# Shaping a nanobody interface against an antibiotic biosynthesis monooxygenase

The target is an antibiotic biosynthesis monooxygenase from Actinomycetota.

Target sequence: MSIVVVATAFPVPEHRAEVIAAFEEAITRVHDEPGVERYALHEGPDRLVMIEEYESAEARSEHLKGKALGDLRSALEGKLSSALDVQVLTPHPAGDPQKGAL

Starting nanobody, numbered sequentially rather than by an antibody scheme: QVQLQESGGGLVQPGGSLRLSCAASGFTIDDYTMSWVRQAPGEGREWVSDILSEAGVIFYADSVKGRFTIARDNVKNTLYLLMDSLKSDDTAVYYCARSNKVFTFGVLSAYDHWGQGTQVTVSS

Predicted starting complex, target first:
Amino acid sequence: MSIVVVATAFPVPEHRAEVIAAFEEAITRVHDEPGVERYALHEGPDRLVMIEEYESAEARSEHLKGKALGDLRSALEGKLSSALDVQVLTPHPAGDPQKGAL
Amino acid sequence: QVQLQESGGGLVQPGGSLRLSCAASGFTIDDYTMSWVRQAPGEGREWVSDILSEAGVIFYADSVKGRFTIARDNVKNTLYLLMDSLKSDDTAVYYCARSNKVFTFGVLSAYDHWGQGTQVTVSS
């Protein structure tokens, strides 16, 4: 069963560019991990949002144990104003396959 | 009532080992991200290790990686920190902390409950 995750980071404003760069580095490595179907960074005025899709709970578990996430964790130390907000979601496809699914 | 009580600190020589325990009551530790955080004399609090509420994923600070092991015993509702190859730089008060956030990324404000701490002193 595929899993969608919406992870929101709140950078300390002075470190926003560094946080973006850390996510960009993580993206190139995470895209090579088995079972990662989407890992896409989005920007808001005071936040960064990663929209993620995994083919299974097992694929997500391996991502969580992976070196890319561990290195991201280290790179972000001291640069976030609050803990990540993580929403783990089940896809609900509806309507047009392109518009109503990820 | 949520309570966290650390124990197992003490005086140890460099290269020695200790096991810290954190007995939890009022909640099930497996439902929360649990952490060890330390405070050296005159310093701010420094995150040491997390064990996440999700999948039991574990993170360590670079300064302790390979030397410390975090573990939990869900039957005893107790968090552990196994510390090997101790150095003088490891001298600190060690706190057990709980978060309702899966990922804290070391942000101290993410912890909603703290223990009182246990002193670890590493001296020659």

All structures and changes in binding described here are computational predictions, not experimental observations.

## The CDR2 and CDR3 loops

The first variant swaps Gly106 to His in the nanobody's CDR3 and scores below the starting design, which remains the incumbent. Gly106 only grazes target Arg73, and with histidine there the nanobody cannot be placed reliably on the target. Glycine takes little room and allows unusual backbone angles, so the loop may depend on either property.

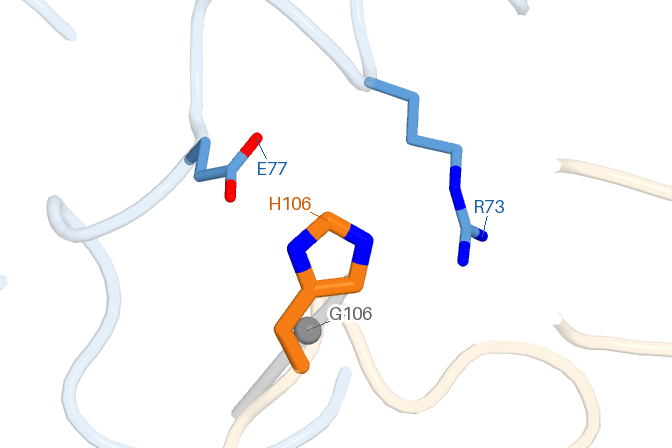
Gly106 to His near target Arg73 and Glu77, with the old residue in gray, the new side chain in orange and target residues in blue. In every panel, a dashed line is a polar contact in that particular model; the discussion ignores those that don't recur across predictions.

In CDR2, Val57 to Trp also scores below the incumbent. Valine rests against target Leu64 and Lys65, whereas the tryptophan variant has no dependable predicted arrangement. The large indole ring is probably more than this spot can accommodate.

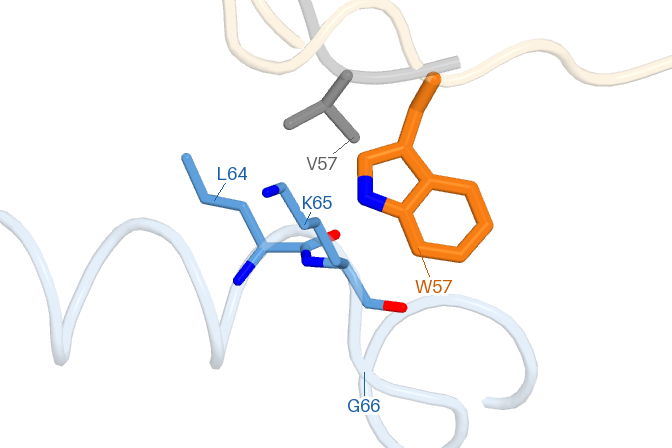
Val57 to Trp beside target Leu64, Lys65 and Gly66.

Swapping Phe59 to Tyr, also in CDR2, leaves the design about level with the incumbent. Phenylalanine lies against target Gly70. Tyrosine keeps that contact and reaches target Arg73, while the nanobody's Phe103 loses its packing against target Leu84. The gain and loss may offset each other, and Phe59 stays.

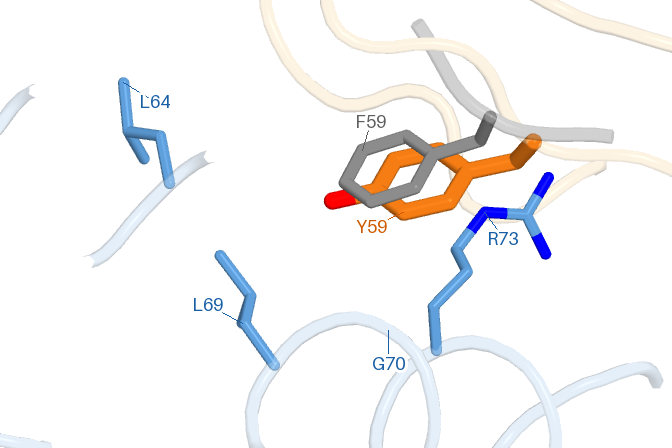
Phe59 to Tyr with target Leu64, Leu69, Gly70 and Arg73.

A variant carrying Val57 to Ala scores above the incumbent and replaces it. Alanine retains valine's contact with target Leu64 but gives up the one with Lys65. Elsewhere, nanobody Ala55 settles against target Ser61, and nanobody Asp62 gains a hydrogen bond to target Ser74. Together with the tryptophan result, this suggests that a small side chain at position 57 lets CDR2 sit more comfortably against the target's helical surface.

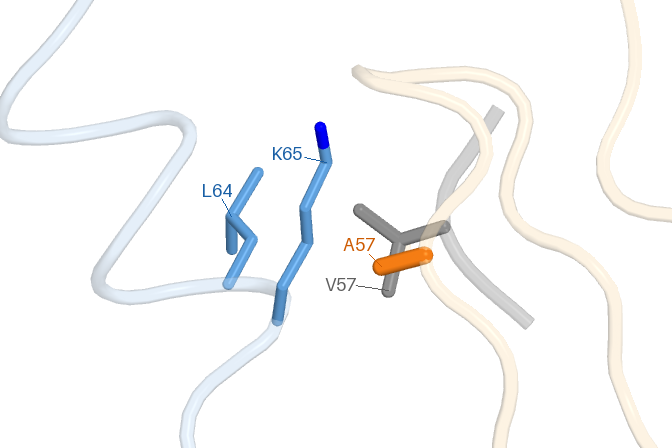
Val57 to Ala next to target Leu64 and Lys65.

With Ala57 in place, Val102 to Leu in CDR3 scores above the incumbent and is carried forward. Valine has no consistent partner on the target, while leucine brushes target Arg60 and Val86. Nanobody Glu54 meanwhile loses its contact with target Leu64. Leucine's extra reach may bring nonpolar surface up to the target's strand, although such light contact is only a partial explanation.

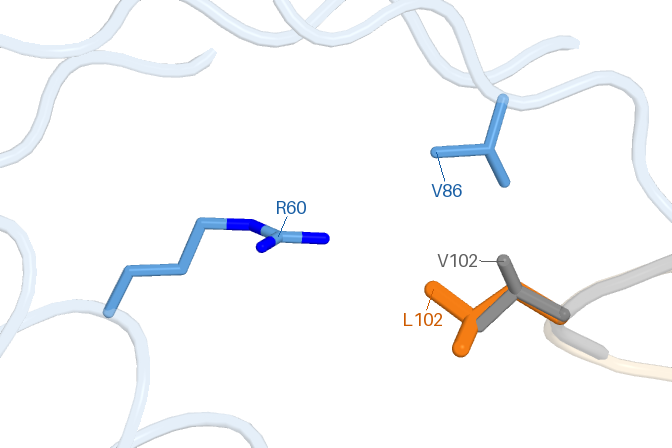
Val102 to Leu with target Arg60 and Val86.

The next variant combines Phe59 to Asp in CDR2 with Thr104 to Asp in CDR3, and it scores far below the incumbent. In the incumbent, Phe59 covers target Leu69, Gly70 and Arg73, and Thr104 skims target Ala83. The variant yields no trustworthy model of the complex. Replacing a well-packed ring with a small charged group is likely to be costly, but this comparison cannot divide the blame between the swaps.

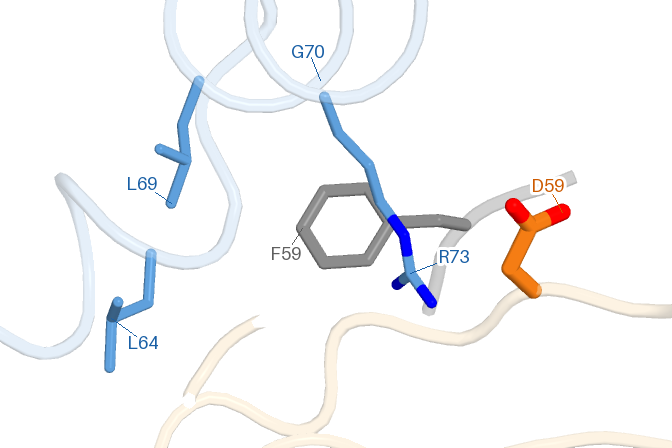
Phe59 to Asp among target Leu64, Leu69, Gly70 and Arg73.

Changing Ala55 to Glu in CDR2 gives a variant that scores below the incumbent. Alanine nestles against target Ser61 and Leu64. Glutamate still touches Ser61 and adds a hydrogen bond to it, but no longer meets Leu64. The new bond may not repay the lost nonpolar contact and the cost of drawing a carboxylate partly out of water.

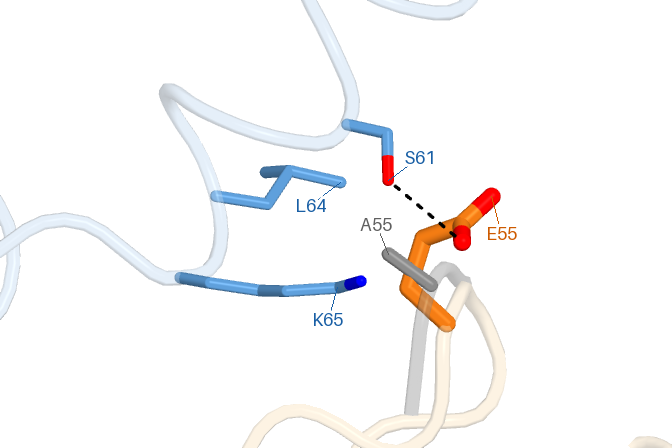
Ala55 to Glu alongside target Ser61, Leu64 and Lys65.

## The middle of CDR3 and the outlying CDR1

Phe103 to Met, in CDR3, scores about the same as the incumbent and is not kept. The phenyl ring contacts target Leu64, Leu69, Leu84 and Val86, and the residue's backbone forms a hydrogen bond with that of Leu84. Methionine preserves this bond and the packing against target Leu69 and Leu84, but loses the rest. A flexible nonpolar chain appears to serve about as well as an aromatic ring here.

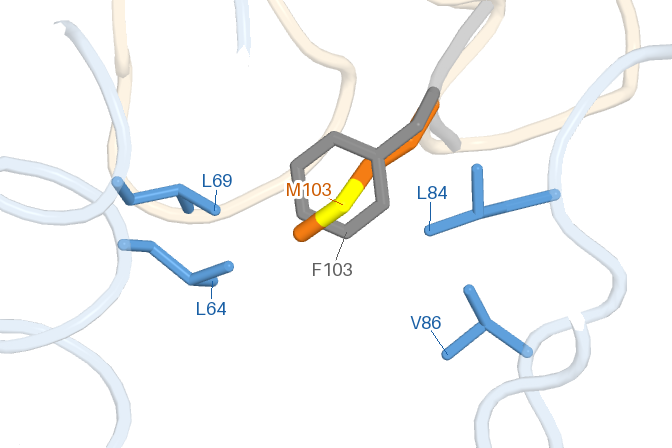
Phe103 to Met amid target Leu64, Leu69, Leu84 and Val86.

In CDR1, Ile29 to Val makes no appreciable difference, so the incumbent stands. Neither residue maintains contact with the target. A neutral result is reasonable for a swap that removes a single carbon away from the interface and keeps a branched, nonpolar side chain.

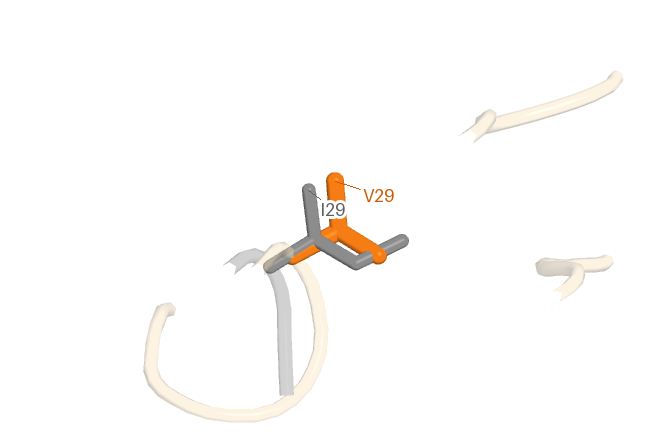
Ile29 to Val, with no target residue close enough to be drawn.

The CDR3 swap Thr104 to Val scores above the incumbent, and this variant takes over. Both side chains make only glancing contact with target Ala83, so the contacts do not explain the gain. Valine has nearly the shape of threonine, with a methyl in place of the hydroxyl, and may subtly alter the loop's conformation or hydration.

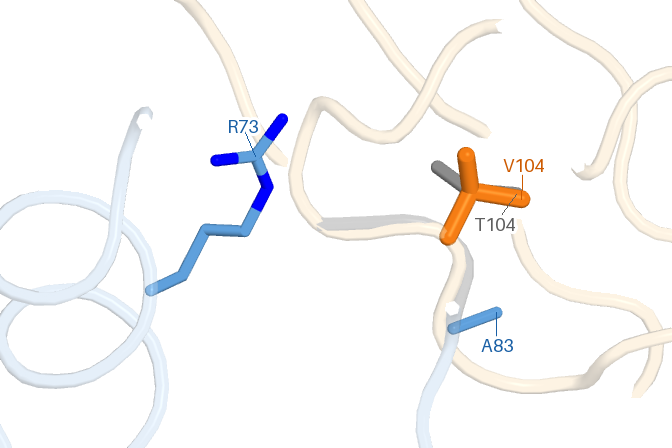
Thr104 to Val near target Arg73 and Ala83.

Made together in CDR3, Phe103 to Leu and Phe105 to Asp score above the incumbent, and both are carried forward. Leu103 keeps the old ring's contact with target Leu69 and adds Arg73, but gives up target Leu64, Leu84 and Val86, along with the backbone hydrogen bond to Leu84. Where Phe105 touches target Arg73, Leu76, Leu80 and Leu84, Asp105 lies against Arg73 alone and forms a salt bridge with it. The nanobody's framework residue Trp47 loses its contact with that arginine.

The loop thus exchanges broad hydrophobic coverage for an arrangement centered on target Arg73. Arginine offers both a charged tip and a hydrocarbon stem, which may explain why an acid and a leucine suit it. Neither swap is tested alone, so the credit belongs to the pair.

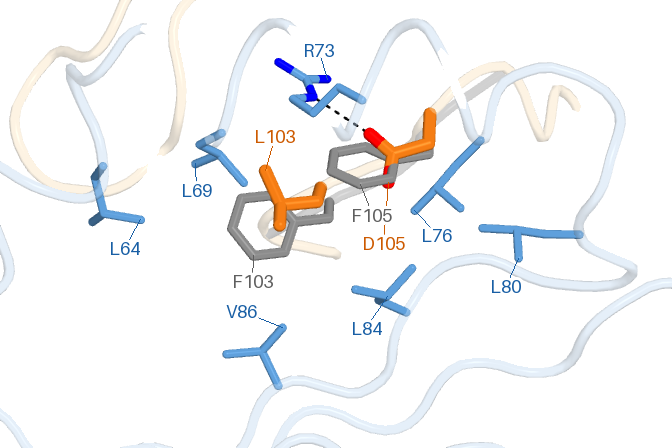
Phe103 to Leu and Phe105 to Asp with target Leu64, Leu69, Arg73, Leu76, Leu80, Leu84 and Val86.

## The target's helical surface

Back in CDR2, Ala57 to Asn scores far below the new incumbent. Ala57 by now fits against both Leu64 and Lys65 of the target, and with asparagine the position of the nanobody becomes uncertain. Since alanine outranks valine, and valine outranks tryptophan, limited space is a consistent explanation. Putting a polar amide against the target's leucine may add a further penalty.

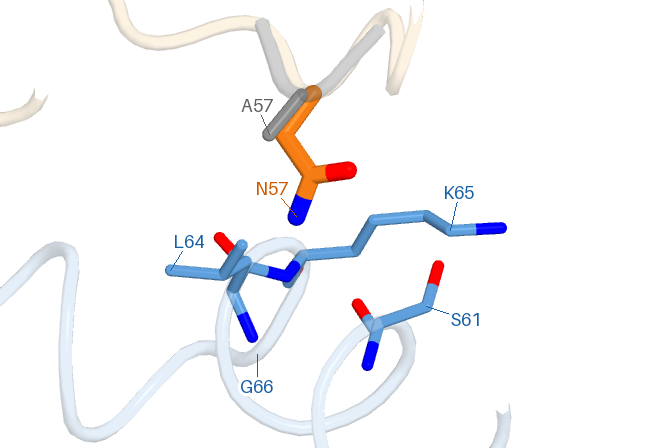
Ala57 to Asn, laid onto the earlier design's pose, with target Ser61, Leu64, Lys65 and Gly66.

Pairing Glu54 to Asp in CDR2 with Asp105 to Gly in CDR3 puts the variant far below the incumbent. Glu54 forms a salt bridge with target Arg60, as Asp105 does with target Arg73, and no reliable complex emerges after the swaps. The shorter acid at position 54 may fall short of its partner, while glycine removes the charge at 105 and could loosen the loop. Either swap, or both, could be responsible.

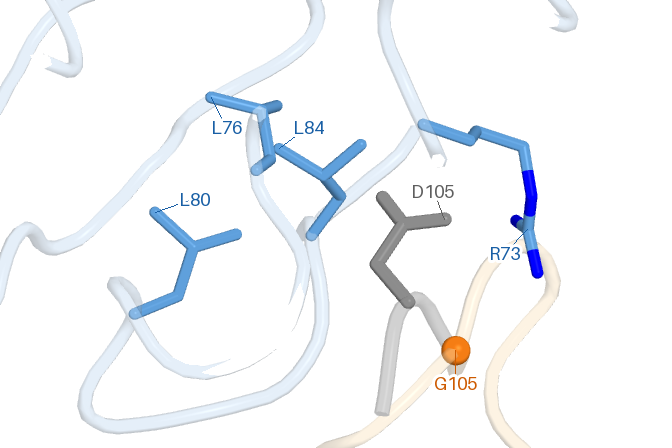
Asp105 to Gly with target Arg73, Leu76, Leu80 and Leu84.

On its own, the CDR2 swap Phe59 to Asp scores far below the incumbent. The ring spans target Leu69, Gly70 and Arg73, whereas the aspartate variant cannot be positioned with confidence. This swap is therefore damaging even without an aspartate at nanobody position 104. Given that tyrosine is tolerated, the site probably favors a flat ring over the helix surface that target Gly70 leaves open. A nearby arginine is apparently not enough to make an acid welcome.

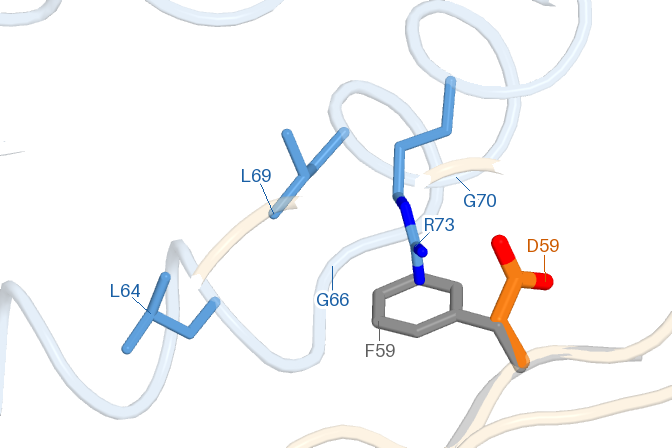
Phe59 to Asp, laid onto the earlier design's pose, with target Leu64, Gly66, Leu69, Gly70 and Arg73.

## The target's loop and adjoining strand

With Val107 to Pro in CDR3, the design scores far below the incumbent. Valine lies along target Leu80, Ser82 and Ala83, and the proline variant finds no well-defined placement. Proline is also nonpolar, but its ring restricts the backbone and removes the amide hydrogen. It may therefore bend CDR3 out of the shape that matches this target loop.

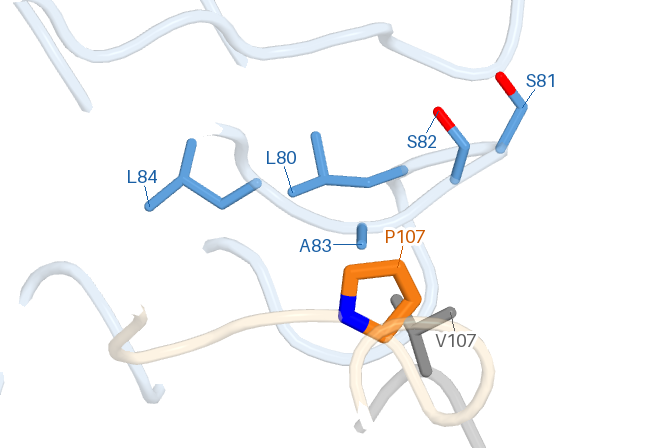
Val107 to Pro beside the target loop from Leu80 to Leu84.

Another CDR3 swap, Leu102 to Phe, likewise scores far below the incumbent. Leucine sits against target Val86, and phenylalanine extends that contact to target Val88. Elsewhere, nanobody Glu54 meets target Leu64, nanobody Asp62 gains a hydrogen bond to target Ser74, and nanobody Val104 gains a backbone hydrogen bond to target Arg73. However, the nanobody's Ala55, Ala57 and Leu103 lose their contacts with target Leu64, Lys65 and Leu69, respectively.

The larger ring seems to shift the wider interface, at a cost the new contacts do not cover. Leucine outranks both valine and phenylalanine here, which suggests a need for reach without much bulk.

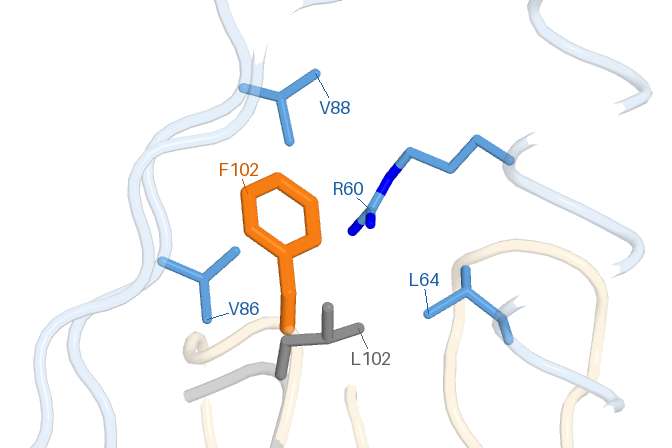
Leu102 to Phe with target Arg60, Leu64, Val86 and Val88.

## The base and tip of CDR2

At the base of CDR2, Asp50 to Tyr scores far below the incumbent. Asp50 makes a salt bridge to target Arg73, the same residue that nanobody Asp105 engages, and the tyrosine variant has no convincing predicted fit. Loss of the charge, crowding by the ring, or both could account for the drop.

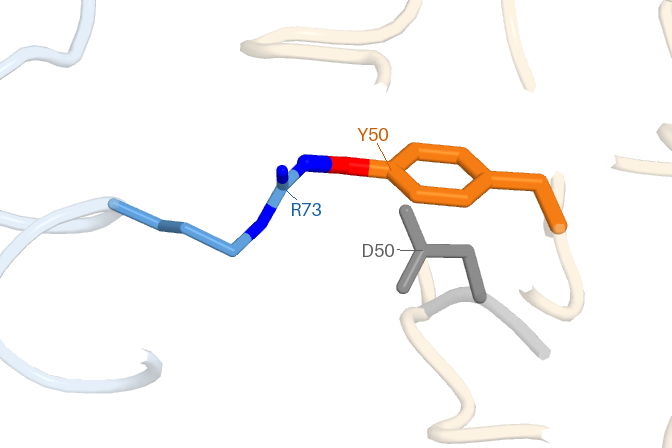
Asp50 to Tyr next to target Arg73.

A variant joining Ala55 to Thr in CDR2 with Ala110 to Val in CDR3 scores far below the incumbent. Ala55 tucks against target Ser61 and Leu64, while Ala110 just reaches target Ala83. After the swaps, the geometry of the complex is uncertain. Each replaces a methyl with a branched group, and crowding at position 55 would agree with the glutamate result, but the two effects cannot be separated.

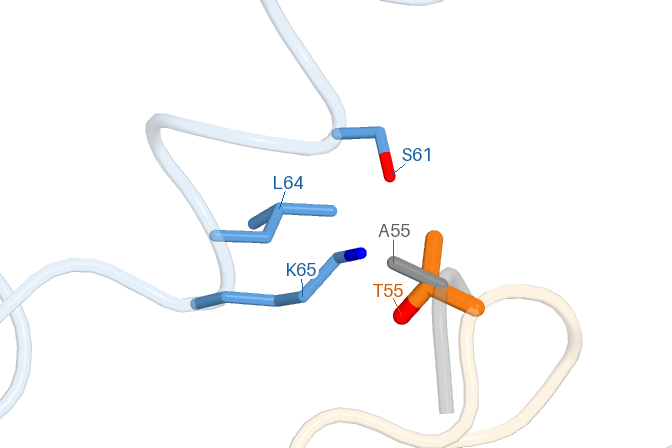
Ala55 to Thr, laid onto the earlier design's pose, with target Ser61, Leu64 and Lys65.

## The interface as a whole

The best design of the series carries Val57 to Ala, Val102 to Leu, Phe103 to Leu, Thr104 to Val and Phe105 to Asp. It scores far above the starting nanobody, and its interface is predicted with confidence.

Final sequence: QVQLQESGGGLVQPGGSLRLSCAASGFTIDDYTMSWVRQAPGEGREWVSDILSEAGAIFYADSVKGRFTIARDNVKNTLYLLMDSLKSDDTAVYYCARSNKLLVDGVLSAYDHWGQGTQVTVSS

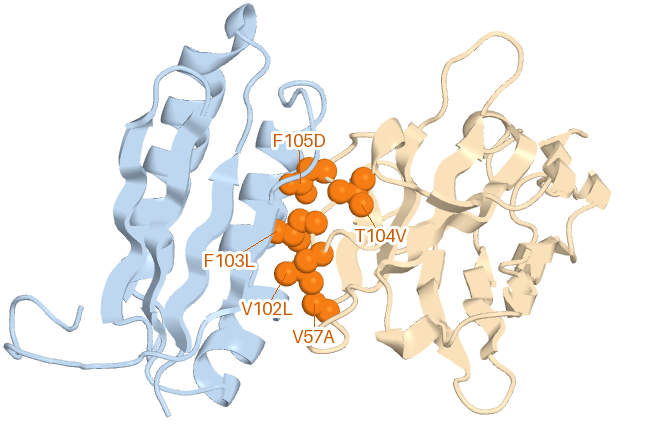
The whole final complex, with the target in pale blue, the nanobody in pale orange and the side chains that differ from the start as orange spheres.

The predictions favor a binder that answers the target's arginines with well-placed acids. Nanobody Asp50 and Asp105 pair with target Arg73, and nanobody Glu54 pairs with target Arg60. Beside these charges, the preferred residue at nanobody position 59 is aromatic, lying across target Leu69, Gly70 and Arg73. Alanine is favored at nanobody positions 55 and 57, close against the target helix bearing Ser61, Leu64 and Lys65.

In CDR3, the predictions mostly favor medium-sized nonpolar side chains: Leu102 against target Val86, Leu103 against target Leu69 and Arg73, and Val107 along target Leu80, Ser82 and Ala83. The support for Leu103 comes only in combination with Asp105. Nanobody Lys101 also rests on target Ala83 but is never varied, and valine is preferred to threonine at position 104 despite making little contact.

The swaps to avoid in the nanobody, by these predictions, are larger residues at 55 and 57, bulky rings at 50, 102 and 106, an acid at 59 and proline at 107. The modelled target appears to reward close fit and well-positioned charge more than added bulk.